# Designing a minibinder against protein-L-isoaspartate O-methyltransferase

The target is protein-L-isoaspartate O-methyltransferase from Pseudomonadota.

Target sequence: MIESQLRPNNIIDENLIAAFEKVEQEDFLPVSLQNLSYIDDHIKFSKSSFILKPLIFAKFLNIIKPELSDVILEIGSGGGYTTSVLANLVNSVYSIEQDKDIYDLTIKNIKKNKRTNVNVLFSNYRQLNILELKFNKIIINGTVNADPLNLLDKLNVNGKLICILKEESSSNIYLFNKKKNGYEKLKIMNASSPILINYIDKEEFNF

Starting binder: SVRESIRLTRQLLELVDRTPGITAKQIVGNPAFQRLAGFTIENEAVREFVNKILTGQVKTYEGYRRQLEELLERLEAEAS

Computed backbone of the complex, before any changes:
Amino acid sequence: MIESQLRPNNIIDENLIAAFEKVEQEDFLPVSLQNLSYIDDHIKFSKSSFILKPLIFAKFLNIIKPELSDVILEIGSGGGYTTSVLANLVNSVYSIEQDKDIYDLTIKNIKKNKRTNVNVLFSNYRQLNILELKFNKIIINGTVNADPLNLLDKLNVNGKLICILKEESSSNIYLFNKKKNGYEKLKIMNASSPILINYIDKEEFNF
Amino acid sequence: SVRESIRLTRQLLELVDRTPGITAKQIVGNPAFQRLAGFTIENEAVREFVNKILTGQVKTYEGYRRQLEELLERLEAEAS
């Protein structure tokens, strides 16, 4: 399913292709949404939540290049599909989900696969506190509207973070590289999704 | 498994009992904790415990000990 889209989009890494071939998106959706597997758009899960388009996630992996030794932080578990693809590629995955319904779906779906290298945490993305852990790579399964400083602080030096960054008039995939002091970011290509982490929170304006 | 989770929980409890002032870093870095984290998908009690430690909901020596004792009690009830 996704594999028929990978090669035409210049995703030819055989390890990535094999990792996607082991996992089918429909197995990670509620029955009512299974007909939306691999559509050319993001799947609305509720009024305030969504599941990232699989091809965008595949592009993330092709850019950030997961390695077998990686400890990865995933933001937005999306029902466990992307988590399960990552689990085929890396040492361990810590997946954070702030929507309770998506979190519960993720646990249910991943439980069927009996994975031991996955940890799914129910926590807020902006107020995330993962004590005593640093990560080689971080994947944000959606759009941020400012540089994700709180997550960049969780990278090891030379670690990488990938997301869609919405700027004033544009939306692009960005690759962030953690430096000893600070970070660098590189614009890769146009892409869009709903906002996953709103760093310009209107809730602060109500105080 | 539940039996392996019990064994690992007891190892962590022994670590805490012999380490006054133990920190989250020492607990999370211990091999028994890392192996216990491998059961978080299968076991709700283990998942709740591991999540509390990793998200900083427990911060004191007494808190770690209490959470490990509660986990052990829940796992032993499952194993009966």

Every structure here, like every gain, loss or lack of change, is computed rather than measured.

## Mutant 1

What does p.Leu54Ser do in binder helix 4?

Result: Predicted binding is greatly reduced. Leu54 rests against target Tyr94, Leu121 and Leu133 and shares a backbone hydrogen bond with target Leu131. With serine, probably too short to cover this patch, the binder cannot be placed reliably.

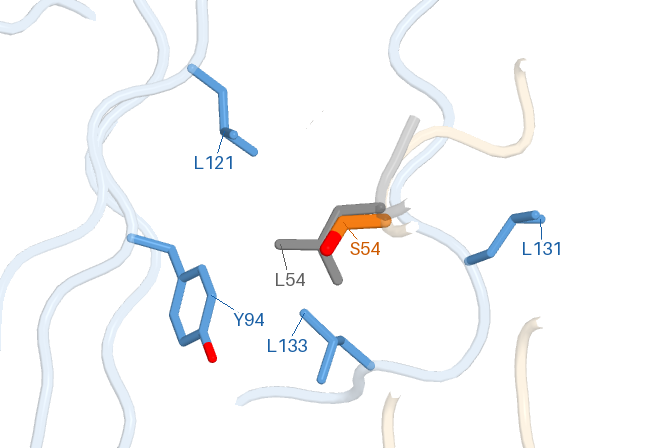
Swap p.Leu54Ser overlaid on the earlier pose (old side chain gray, new orange), with target Tyr94, Leu121, Leu131 and Leu133 (blue). Each close-up shows one of several predicted models, with close polar atoms joined by dashes; the text counts only contacts that most of the models share.

## Mutant 2

How does the binder fare with p.Asn51Ala in helix 4 and p.Val58Pro in a loop?

Result: Predicted affinity is lower. Asn51 sits against target Leu121, which alanine hardly reaches, while neither residue at binder position 58 holds a contact. Lost packing or a stiffer loop could be responsible.

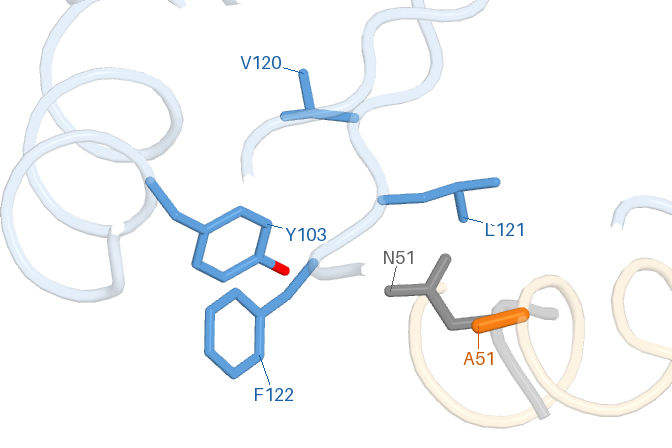
Swap p.Asn51Ala with target Tyr103, Val120, Leu121 and Phe122.

## Mutant 3

Does p.Val50Ile in binder helix 4 matter?

Result: Predicted binding is essentially unchanged. Neither side chain engages the target consistently, and the starting sequence remains the working design.

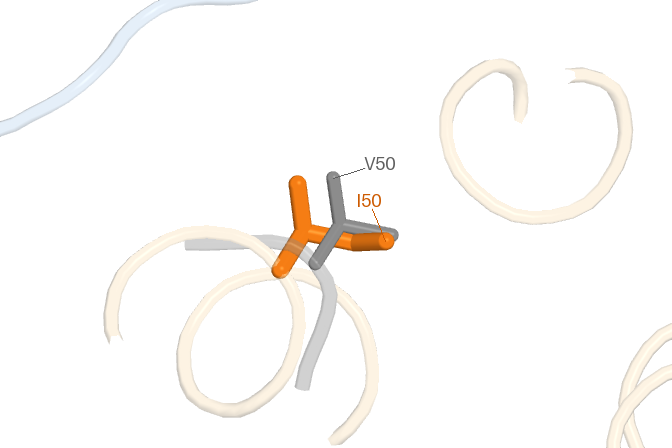
Swap p.Val50Ile, with no target residue close enough to draw.

## Mutant 4

What follows from p.Ile53Thr and p.Leu54Arg in binder helix 4?

Result: Predicted affinity is about the same, and neither swap is kept. Position 53 still grazes target Leu131. Arg54 gives up leucine's packing but retains the backbone bond. Binder Val28 gains contact with target Glu132, and binder Asn51 meets target Phe122 and bonds to its backbone, which may compensate.

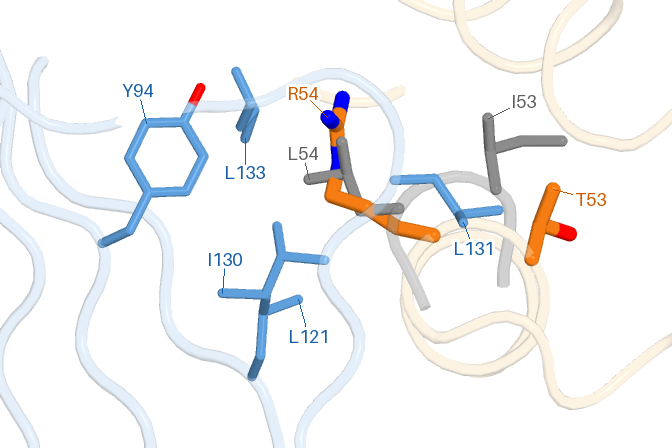
Swaps p.Leu54Arg and p.Ile53Thr with target Tyr94, Leu121, Ile130, Leu131 and Leu133.

## Mutant 5

What happens with p.Gly21Asp in a binder loop and p.Ala37Gln in helix 3?

Result: The pair is predicted to strengthen binding, and both enter the working design. Ala37 only brushes target Asn119, whereas glutamine's longer, amide-tipped side chain hydrogen-bonds to target Tyr94 and Asn119. Binder Val28 also gains contact with target Glu132. Position 21 has no lasting contact either way, so Gln37 is the likelier contributor, though it is not tested alone.

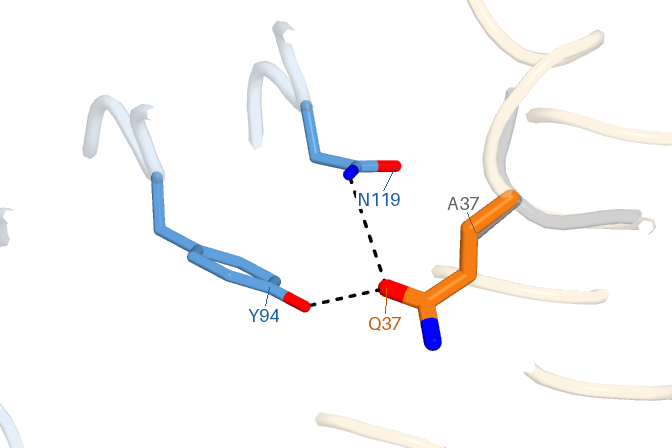
Swap p.Ala37Gln with target Tyr94 and Asn119.

## Mutant 6

How do p.Glu42Tyr in binder helix 3 and p.Gly56Tyr in a loop perform together?

Result: The mutant is far inferior by the score. Glu42 skims target Lys111, while Tyr42 lies against target Lys111, Lys114 and Arg115, bonding to the backbone of the last two. Tyr56 firms up glycine's faint contacts with target Asn129 and Leu131. However, binder Val28 loses target Glu132 and binder Leu54 loses target Tyr94, suggesting that the added bulk displaces existing packing.

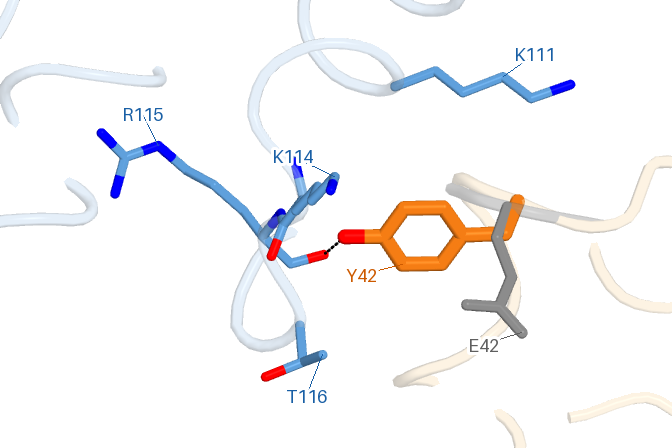
Swap p.Glu42Tyr with target Lys111, Lys114, Arg115 and Thr116.

## Mutant 7

What is the effect of p.Gly56Met in that binder loop?

Result: Predicted binding is about level, so glycine stays. Methionine settles against target Ile130 and Leu131, binder Val28 reaches target Leu131, and binder Thr40 and Asn51 bond to the backbones of target Val118 and Val120, respectively. Binder Lys25 and Val28 both lose their packing against target Glu132, perhaps cancelling the gains.

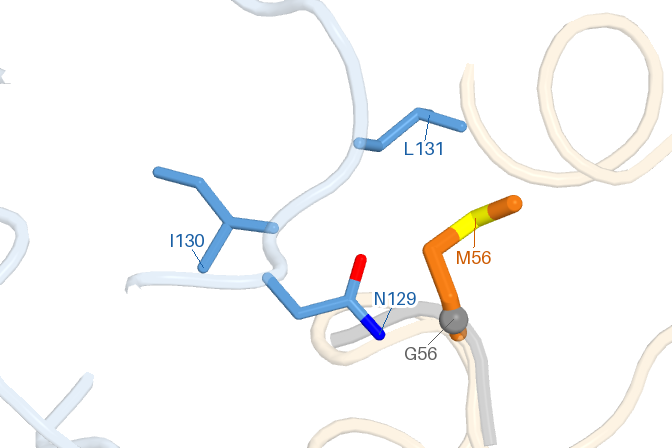
Swap p.Gly56Met with target Asn129, Ile130 and Leu131.

## Mutant 8

Does p.Ile53Val in binder helix 4 change anything?

Result: Predicted affinity is higher, and Val53 joins the working design. Both side chains only graze target Leu131, so the contacts do not explain the gain.

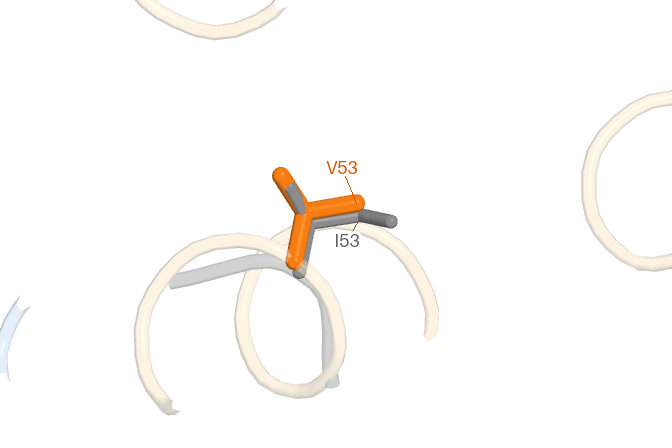
Swap p.Ile53Val, with no target residue close enough to draw.

## Mutant 9

What comes of p.Ala24Leu in binder helix 2 with p.Ile41Arg in helix 3?

Result: The pair is predicted to weaken binding sharply, and no dependable arrangement of the complex emerges. Ala24 lightly touches target Leu131 and Glu132, while Ile41 nestles against target Ile110 and Lys111. Arginine may be repelled by that lysine, or leucine may crowd its neighbours; the effects cannot be separated.

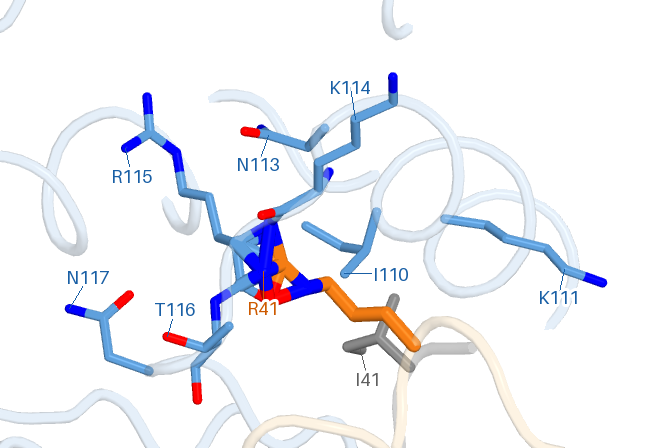
Swap p.Ile41Arg with target residues including Ile110, Lys111, Lys114 and Arg115.

## Mutant 10

How does the binder respond to p.Glu42Leu in helix 3 plus the loop swap p.Gly56Met?

Result: Predicted binding is reduced. Marginal contacts become closer ones, with Leu42 against target Lys111 and Lys114 and Met56 against target Asn129 and Leu131. Binder Asn51 also bonds to target Tyr103. Since Met56 is neutral in an earlier background, suspicion falls on removing a negative charge near the target lysines.

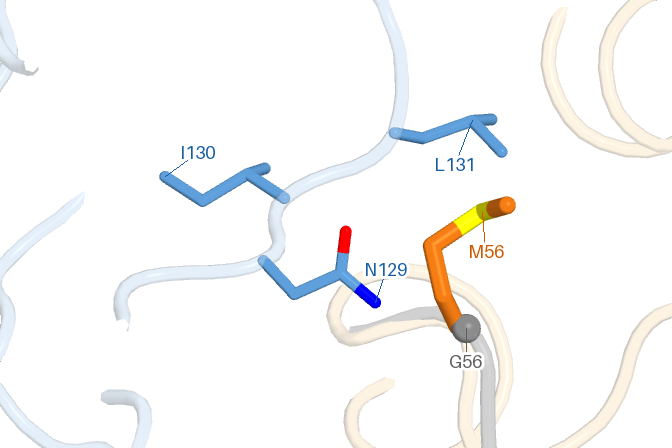
Swap p.Gly56Met with target Asn129, Ile130 and Leu131.

## Mutant 11

What does p.Gly38Asn do in binder helix 3?

Result: Predicted affinity hardly moves, and glycine is retained. Gly38 brushes target Arg115 and Thr116, and asparagine brushes only the latter, its amide apparently finding no partner.

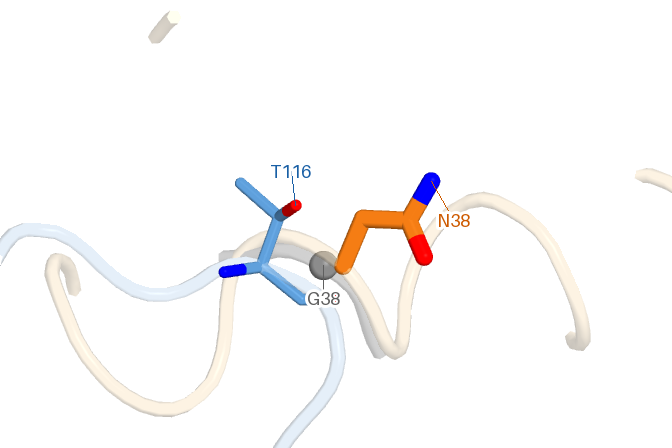
Swap p.Gly38Asn with target Thr116.

## Mutant 12

How does p.Val28Lys in binder helix 2 compare with the working design?

Result: It is far inferior by the score. Valine presses against target Glu132, which lysine scarcely contacts despite its opposite charge. Binder Lys25 also loses that glutamate, and binder Leu54 loses its backbone bond to target Leu131. A compact side chain seems necessary to seat this region.

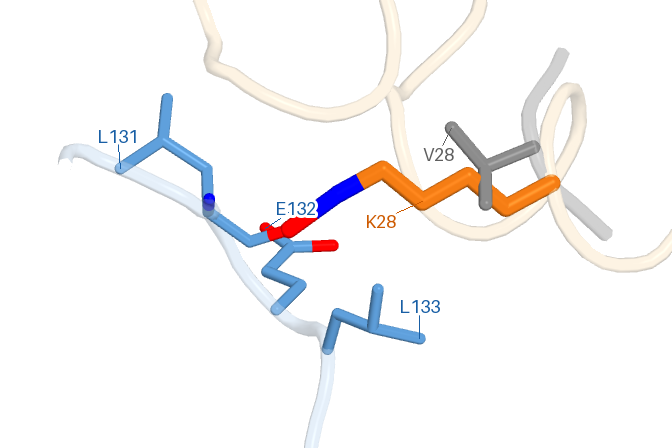
Swap p.Val28Lys with target Leu131, Glu132 and Leu133.

## Mutant 13

What happens with p.Arg47His in binder helix 4?

Result: Predicted affinity is much lower. Arg47 lies against target Ile107, whereas the histidine mutant has no trustworthy placement. The shorter ring may lack the necessary reach.

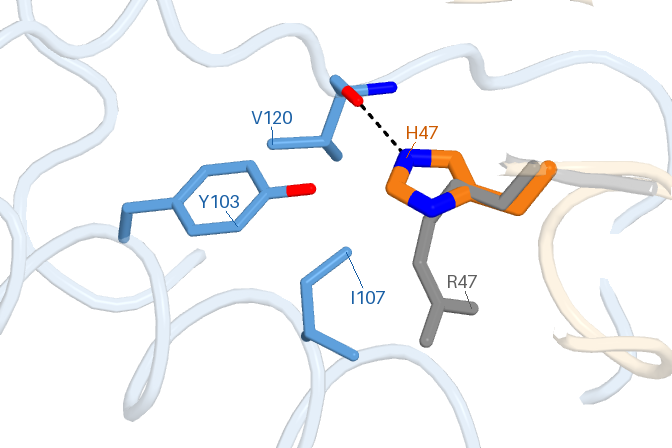
Swap p.Arg47His with target Tyr103, Ile107 and Val120.

## Mutant 14

What about p.Arg47Lys at the same binder position?

Result: Predicted binding is greatly reduced, and the binder's position is again uncertain. Lysine keeps the positive charge, so the fit against target Ile107 probably depends on arginine's length and flat guanidinium group.

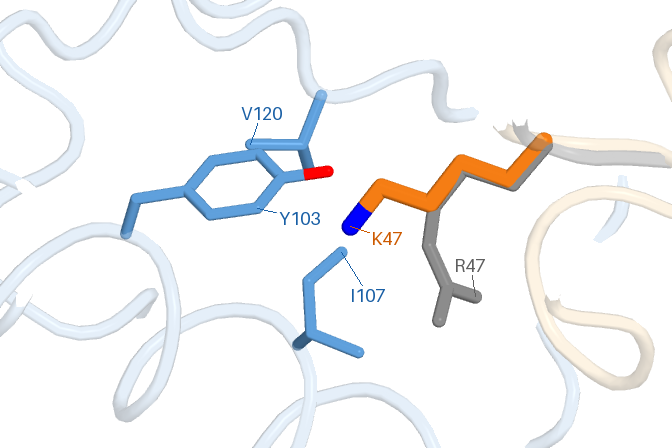
Swap p.Arg47Lys overlaid on the earlier pose, with target Tyr103, Ile107 and Val120.

## Mutant 15

What if p.Lys25Gln in binder helix 2 accompanies p.Arg47Lys?

Result: The combination is predicted to weaken binding severely. Lys25 normally contacts target Glu132, and Arg47 target Ile107, but this mutant cannot be positioned with confidence. Because p.Arg47Lys does this alone, little can be concluded about Gln25.

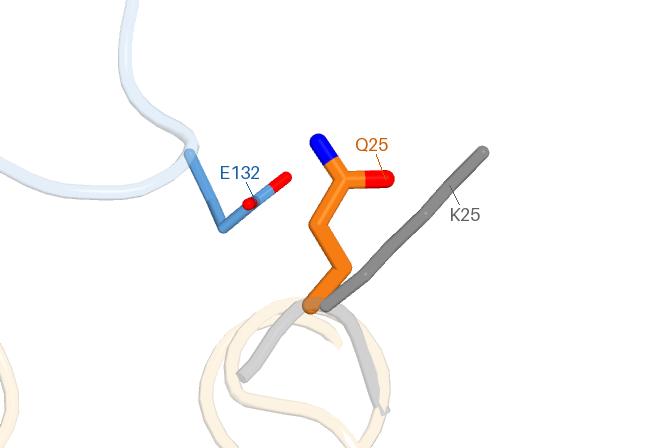
Swap p.Lys25Gln overlaid on the earlier pose, with target Glu132.

## Mutant 16

What is the effect of p.Asn51Gln in binder helix 4?

Result: Predicted binding is improved, and the working design takes Gln51. Glutamine keeps asparagine's contact with target Leu121, adds packing against target Phe122 and hydrogen-bonds to that residue's backbone. The backbone of binder Thr55 also bonds to target Asn129. The extra methylene plausibly brings the amide within easier reach of the target strand.

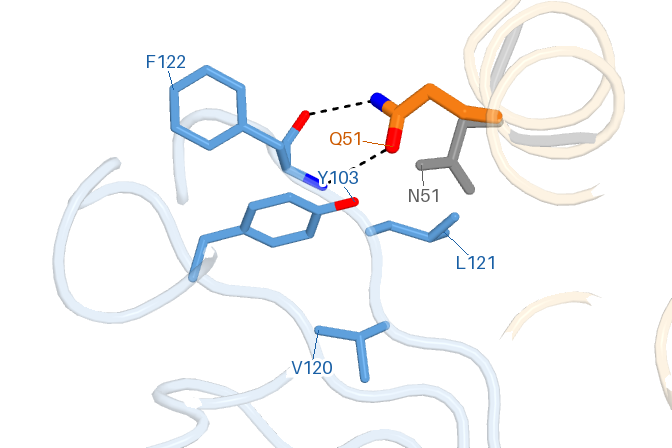
Swap p.Asn51Gln with target Tyr103, Val120, Leu121 and Phe122.

## Mutant 17

How does p.Lys25Leu in binder helix 2 fare?

Result: It is inferior by the score. Leucine still meets target Glu132 but cannot complement its charge, which may explain the drop. Packing also disappears between binder Gln37 and target Tyr94, and between binder Lys59 and target Leu131.

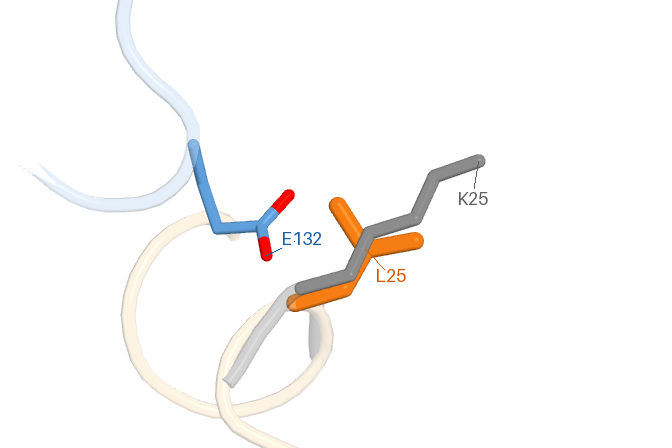
Swap p.Lys25Leu with target Glu132.

## Mutant 18

What does p.Gln51Glu do in binder helix 4?

Result: Predicted affinity is lower. Glutamate keeps the contact with target Leu121 and the bond to target Phe122's backbone, but loses the packing against Phe122. Binder Leu54 also loses target Leu133. A charge may suit this largely nonpolar patch less well than a neutral amide.

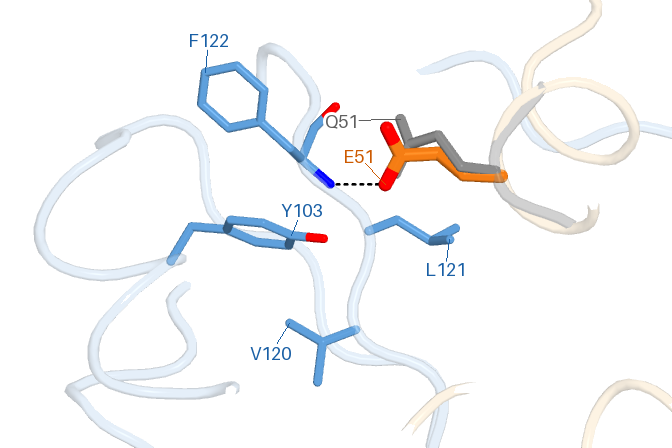
Swap p.Gln51Glu with target Tyr103, Val120, Leu121 and Phe122.

## What this target wants from a binder

The best design is mutant 16, which carries p.Gly21Asp, p.Ala37Gln, p.Asn51Gln and p.Ile53Val. It is far superior to the start by the score, and its interface is predicted with confidence.

Final binder: SVRESIRLTRQLLELVDRTPDITAKQIVGNPAFQRLQGFTIENEAVREFVQKVLTGQVKTYEGYRRQLEELLERLEAEAS

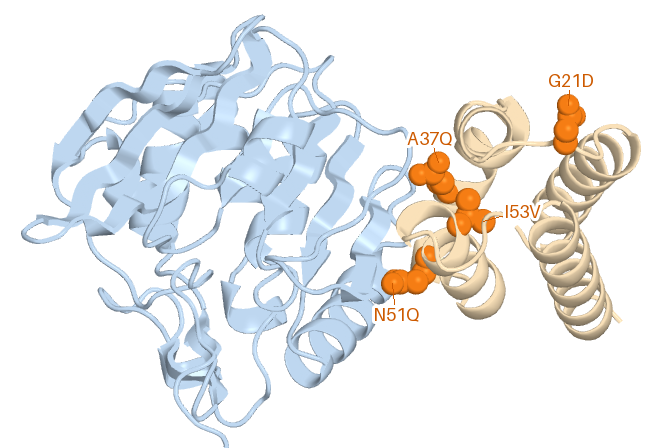
The whole final complex, with the target pale blue, the binder pale orange and side chains that differ from the start as orange spheres.

In binder helix 4, the predictions favor arginine at 47 against target Ile107, glutamine at 51 along target Leu121 and Phe122, and leucine at 54 over target Tyr94, Leu121 and Leu133, with its backbone bonded to target Leu131. Arginine at 54 is tolerated alongside Thr53, and valine is preferred to isoleucine at 53 for unclear reasons.

In helix 3, they favor hydrogen-bonding Gln37, introduced with Asp21, beside target Tyr94, and nonpolar Ile41 against target Ile110, Lys111 and Val118. Binder Thr40, never varied, bonds to target Val118 and Asn119. In helix 2, positive Lys25 and compact Val28 suit target Glu132.

The predictions argue against serine at binder position 54, histidine or lysine at 47, lysine at 28, leucine at 25 and glutamate at 51. They also disfavor pairing bulky, uncharged residues at 42 and 56, where extra contacts come with lower predicted affinity.